# Tuning a nanobody against a PIN-like protein

The target was a DUF5615 family PIN-like protein from Gemmatimonadota.

Target sequence: MSPPLLFDVHVHHGACARLREAGIDAVHGGDEGLGGADDLDVLLAAAEEGRVVVTRNYQDFAPLVEELVRRGREFPGVLFLSPAIPPSDLAAHVRALSACSEAAADGNPVRNTYGWVGPA

Starting nanobody sequence: QVQLQESGGGLVQAGGSLRLSCAASGRIDDDYAAGWFRKAPGKEREFVAAIIFAADYTYYADSVKGRFAFSRDNAKNTVYLQMNSLKPEDTAVYYCVAVRIVYFRYRNPGYYDYWGQGTQVTVSS

This is the structural model for those sequences.
């Protein structure tokens, strides 16, 4: 069972509904009132709902994750979408995150860390 | 299928340098990650370095940051590990690794589908 997801506001908005149709619990930060939130606030908001953050901003999020781990802070995790997934391609997002959900098996393999998602 | 062949290992004195090479027989491109793990006797395999090709972004183990540098030559389908300021603790068999990313965590050796046979690095005191 894949963990529930929260898309950072810059990730393709339309993919969330299609993922939910495929049985993957996904919400978009823009629909959750996170427009304008900084990256730490996005992580903390996602943590309150038990959601893994999905983002393309590996440069800013990776150091934040590493700092939280160093300090022993619990959080559900982060998934980085590879630049090889075209940002505007809805179907590519759905394929990649569906394949990621299947590969993750049960549980949450990115708890307190981050992973990468590539094109399916 | 990708086949990986390491070279450049050997015996070096502490403080010295080596450059490891890893040539791939199949194309490794922007859908891939590539990296290096090492195995010392009596220890579990240890992450050393990895690159996410599409991001051109490289991760290093804390124990090697500032001493090791990962690079690639796309024309030769080859990745390199420049190892400087070597310590006896760096003694290990070094494995080149690669995977086509669907989902993966770069520090976990179980996510890499392709492994070279390894090259021995021995650092004498």
């Amino acid at each position: 069972m894949s963990p529930p997801l929260l898309f950072d506001v810059h990730v393709h908005h339309g993919a969330c509904a299609r993922l939910r149709e495929a049985g993957i619990d996904a919400v978009h930060g823009g629909d959750e009132g996170l427009g304008g939130a900084d990256d730490l606030d996005v992580l903390l908001a996602a943590a309150e709902e038990g959601r893994v953050v999905v983002t393309r901003n590996y440069q800013d999020f990776a150091p934040l994750v590493e700092e939280l781990v160093r300090r022993g802070r619990e959080f559900p995790g982060v998934l980085f979408l590879s630049p090889a997934i075209p940002p505007s391609d809805l179907a590519a997002h759905v394929r990649a995150l569906s394949a990621c959900s299947e590969a993750a098996a049960d549980g949450n393999p990115v708890r307190n860390t981050y992973g990468w998602v590539g094109p399916a | 299928q990708v086949q990986l062949q390491e070279s450049g290992g050997g015996l070096v004195q502490a403080g010295g340098s080596l450059r490891l090479s890893c040539a791939a027989s199949g194309r490794i491109d922007d859908d891939y990650a590539a990296g290096w793990f090492r195995k010392a006797p009596g220890k579990e395999r240890e992450f050393v370095a990895a690159i996410i090709f599409a991001a051109d972004y490289t991760y290093y183990a804390d124990s090697v940051k500032g001493r090791f540098a990962f690079s690639r030559d796309n024309a030769k389908n080859t990745v390199y590990l420049q190892m400087n300021s070597l310590k006896p603790e760096d003694t290990a068999v070094y494995y080149c690794v690669a995977v086509r990313i669907v989902y993966f965590r770069y520090r976990n050796p179980g996510y890499y589908d392709y492994w070279g046979q390894g090259t021995q690095v021995t650092v004498s005191s």

All structures and binding effects described here were computed, and none was measured in an experiment.

## CDR2 and CDR3 around target W116

The first mutant combined Y57L, R100N and I101T, and was predicted to diminish binding sharply. In the starting binder, Y57 of CDR2 lay against target Y58. In CDR3, R100 hydrogen-bonded to the backbone of target P119, and I101 rested on target W116 and G118. The mutant could not be placed reliably on the target, and no single mutation could be blamed.

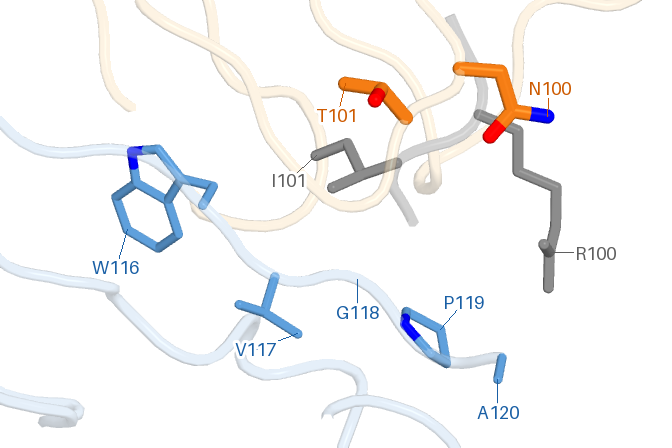
Binder I101T and R100N near target W116, G118 and P119, with old side chains gray, new ones orange and target residues blue. Only one of the repeated predictions is pictured each time, with dashes for its possible hydrogen bonds; a bond that most other predictions lack is treated as absent in the text.

A55G, in CDR2, brought a large predicted loss. The alanine had touched target Y58, P83 and W116, and its backbone had hydrogen-bonded to Y58. With glycine, no dependable binding arrangement emerged. Removing the methyl group probably cost close packing and made the loop more flexible.

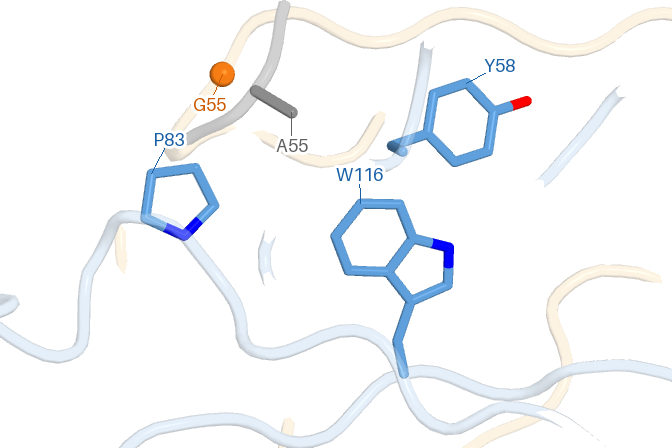
Binder A55G beside target Y58, P83 and W116.

Together, I52F, A54Y and F104I were predicted to diminish binding greatly. Binder I52 and F104 had both leaned on target W116, with F104 also bonding to it backbone to backbone, while binder A54 met target P83 and A84. The new aromatic rings may have crowded CDR2, but the mutant's placement was too uncertain to tell.

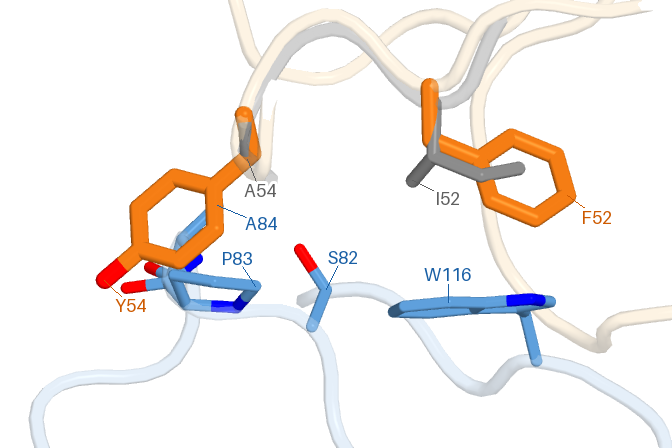
Binder A54Y and I52F, laid onto the parent's pose, with target S82, P83, A84 and W116.

A large predicted loss also followed A54L, Y59F and Y103V. Leucine added bulk where binder A54 had met target P83 and A84. Phenylalanine lacked the hydroxyl of binder Y59, which had hydrogen-bonded to target W116. Valine shortened a side chain that had reached target L79, C100, P109 and V110. Any of these could have mattered, and no trustworthy complex was obtained.

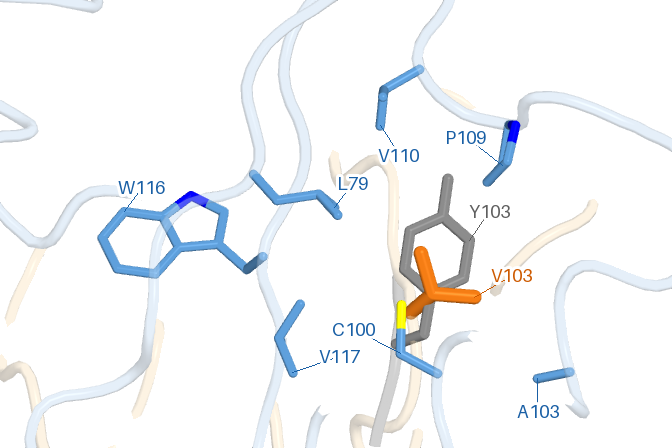
Binder Y103V among target L79, C100, P109 and V110.

I52Y alone was predicted to diminish binding severely. The isoleucine had sat against target W116, whereas the tyrosine mutant had no well-defined position on the target. A broad, rigid ring with a polar tip may have fitted poorly into that space.

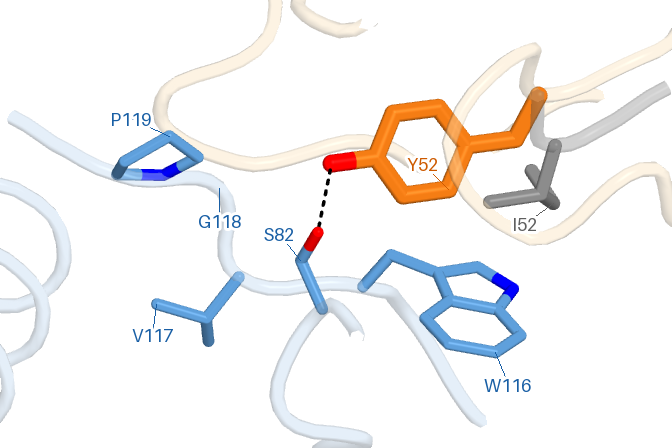
Binder I52Y near target S82 and W116 through P119.

At the same position, I52M gave a clear but smaller predicted loss. Methionine kept the contact with target W116, suggesting that a flexible nonpolar chain was easier to accommodate than tyrosine, though less suitable than compact, branched isoleucine.

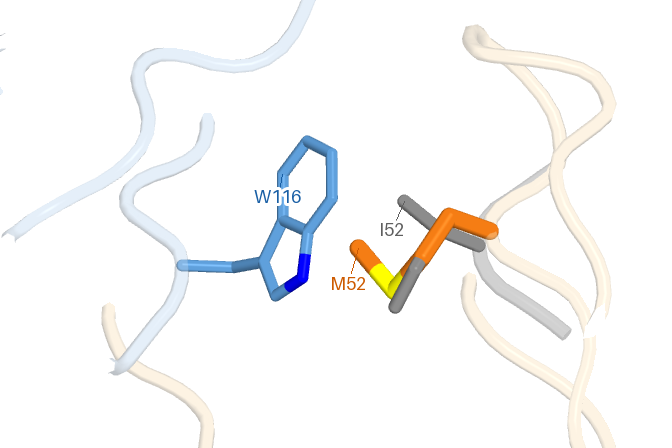
Binder I52M next to target W116.

## The target's G118–P119 segment and Y58

The mutant carrying Y57M, R100W and I101N showed a large predicted loss, with no reliable model of the complex. It removed the binder's ring beside target Y58, replaced the arginine bonded to target P119, and put a polar amide where isoleucine had covered target W116 and G118. These effects could not be separated.

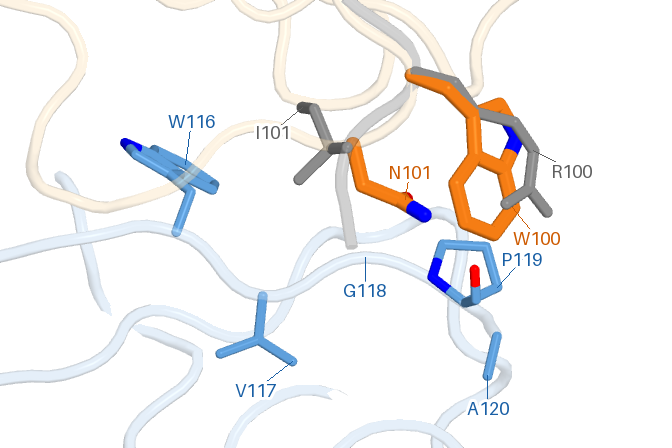
Binder I101N and R100W, laid onto the parent's pose, with target W116 through A120.

Y57V, R100K and V102N left predicted binding essentially unchanged. Binder V57 touched target Y58 and now W116, while binder K100 only grazed target P119. Binder N102 lost valine's contact with target A99 but kept the backbone hydrogen bond to target G118, a kind of bond that needs no particular side chain.

Elsewhere, binder Y59 took over from A55 in touching and hydrogen-bonding to target Y58, and binder D31 met target P119. Gains and losses may have balanced. The starting design remained the parent sequence.

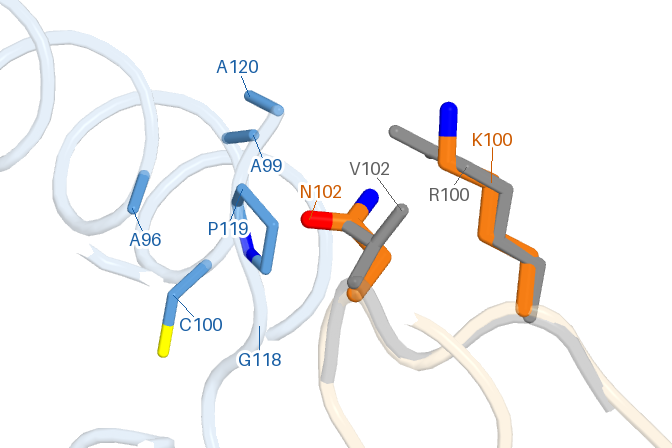
Binder V102N and R100K near target A99, G118 and P119.

## The target's L79, C100, P109 and V110 patch

Y103E was predicted to diminish binding strongly. The tyrosine had nestled against target L79, C100, P109 and V110, a largely nonpolar patch, and the mutant found no convincing placement. Glutamate probably suffered both from losing the ring and from bringing a charge to a surface unable to compensate for it.

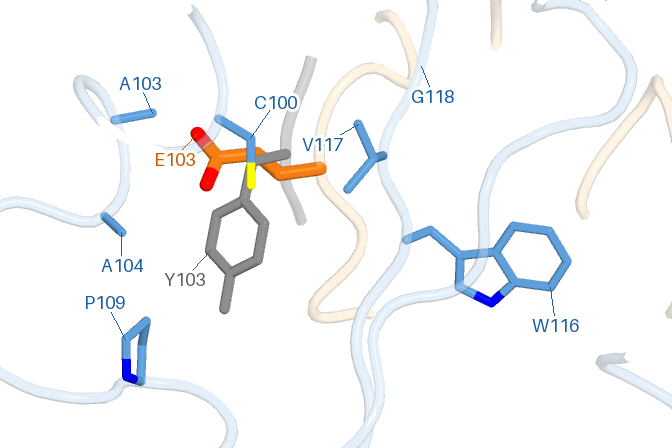
Binder Y103E, laid onto the parent's pose, with target C100, P109 and W116.

Y103F was predicted to boost binding strongly, and this mutant became the parent sequence. Phenylalanine retained the contacts with target L79, C100, P109 and V110 and added target G115. Only a hydroxyl had been removed, so the patch apparently suited an aromatic ring but not a polar tip. Burying a hydroxyl is costly when nothing replaces its hydrogen bonds to water.

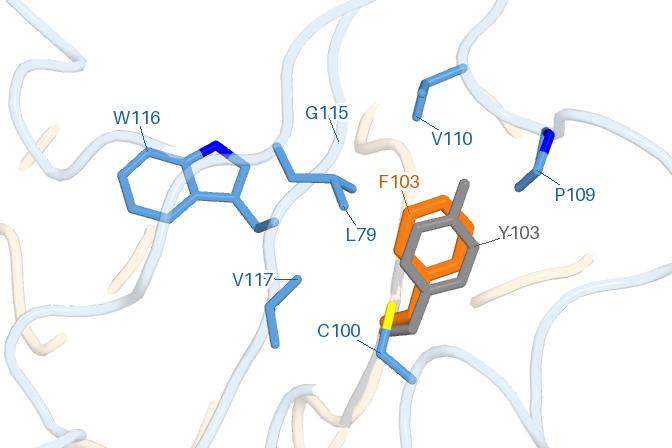
Binder Y103F among target L79, C100, P109, V110 and G115.

## The target's Y114–V117 strand and its surroundings

On the new parent sequence, I101L produced a large predicted loss. Isoleucine had contacted target W116, V117 and G118, whereas leucine no longer reached V117. These side chains are equal in size but branch differently, so shape seemed to matter, at least with this set of neighboring residues.

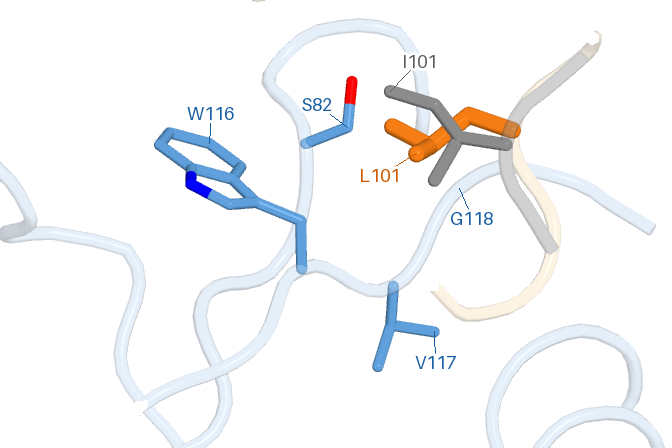
Binder I101L beside target W116, V117 and G118.

D31M, in CDR1, was predicted to diminish binding substantially, and the mutant's position on the target became uncertain. The aspartate had merely brushed target A84 and P119, so its contacts did not explain an effect this large.

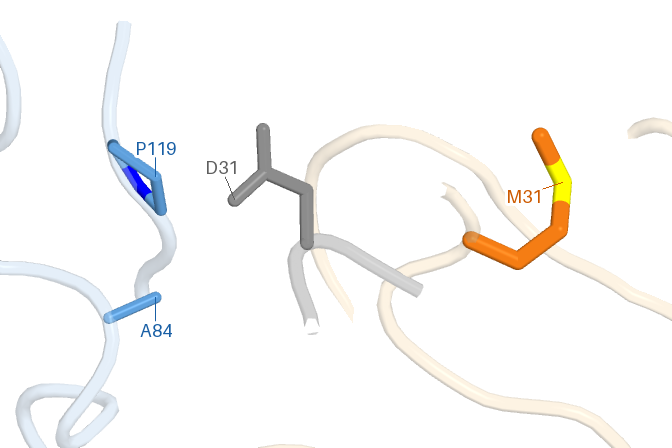
Binder D31M, laid onto the parent's pose, with target A84 and P119.

Combining Y57R, Y59N and I101M led to a large predicted loss. Binder R57 still lay against target Y58. Binder N59 hydrogen-bonded to that residue, giving up tyrosine's contact with target Y114 and its bond to target W116. Binder M101 retained only target G118, and binder A55 lost its hold on target Y58. Reduced coverage of the target strand was a plausible cause, though no mutation was isolated.

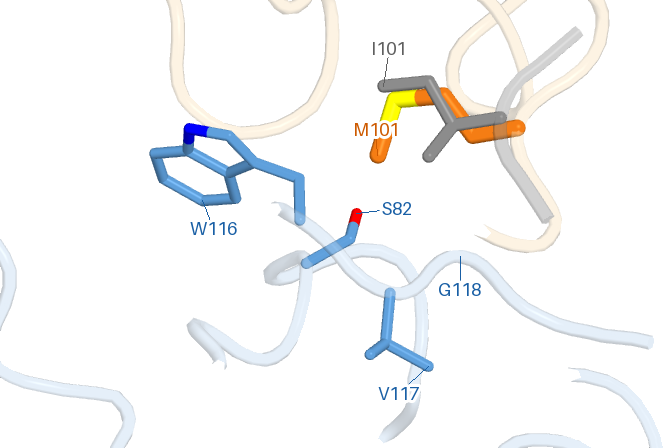
Binder I101M near target S82, W116, V117 and G118.

D31N made no appreciable difference to predicted binding and was not carried forward. Like aspartate, asparagine only skimmed target A84 and P119. Set beside D31M, this suggested that a small polar side chain mattered more here than a negative charge.

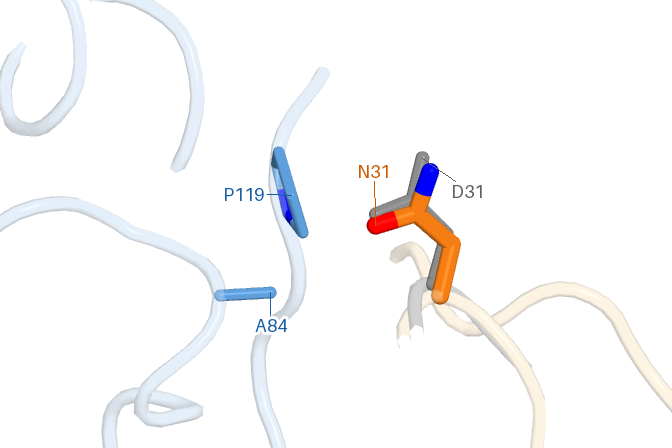
Binder D31N beside target A84 and P119.

I101L, F104L and Y106V together yielded a large predicted gain, and all were kept. Binder L101 touched target W116 and V117 but no longer G118. Binder L104 preserved the backbone hydrogen bond with target W116 while losing the ring's packing against it, and binder V106 stayed against target Y114.

Farther away, the binder gained contacts with a helical part of the target: binder Y57 met target A62, binder Y59 met target E66, and framework D62 formed a salt bridge with target R70. Binder V102 lost contact with target A99. Because I101L alone had been unfavorable, its effect probably depended on its neighbors or was outweighed by them. The smaller residues at 104 and 106 may have let the nanobody settle differently, but neither was tested alone.

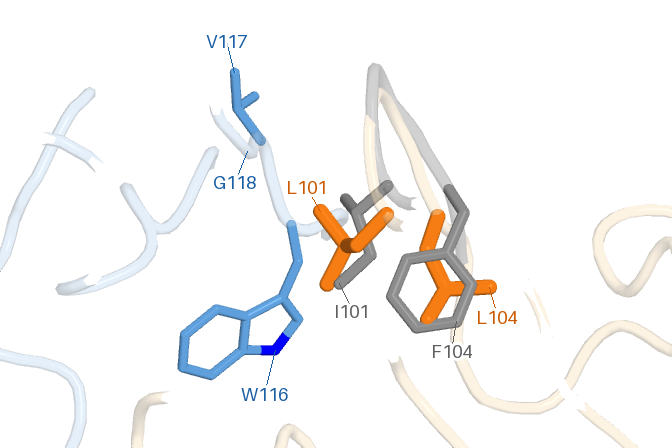
Binder I101L and F104L with target W116, V117 and G118.

## The whole interface

The best design carried I101L, Y103F, F104L and Y106V. It had a confidently modeled interface and a large predicted gain in binding over the start.

Final nanobody sequence: QVQLQESGGGLVQAGGSLRLSCAASGRIDDDYAAGWFRKAPGKEREFVAAIIFAADYTYYADSVKGRFAFSRDNAKNTVYLQMNSLKPEDTAVYYCVAVRLVFLRVRNPGYYDYWGQGTQVTVSS

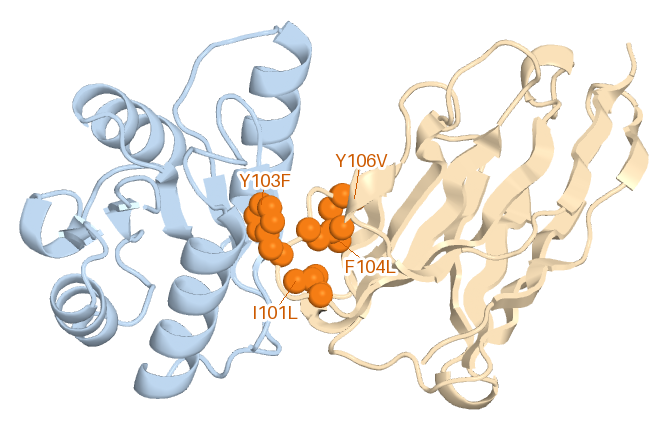
The final complex, with the target pale blue, the binder pale orange and side chains that differ from the start as orange spheres.

The predictions favored a binder whose CDR3 backbone, at positions 102 and 104, hydrogen-bonded to target G118 and W116. The clearest side-chain preference was phenylalanine at binder 103, facing the target's nonpolar patch. Around it, aliphatic L101, L104 and V106 were favored as a set.

In CDR2, the favored design kept branched I52 against target W116, small alanines at 54 and 55 against target P83, and Y59 hydrogen-bonding to target W116. Binder Y57 lay against target Y58, although valine was tolerated there in one combination. Binder D62 and R107 supplied complementary charges for salt bridges with target R70 and E66, respectively.

The predictions argued against a negative charge or hydroxyl at binder 103, tyrosine or methionine at 52, glycine at 55, methionine in place of a small polar residue at 31, and leucine at 101 without the accompanying CDR3 mutations.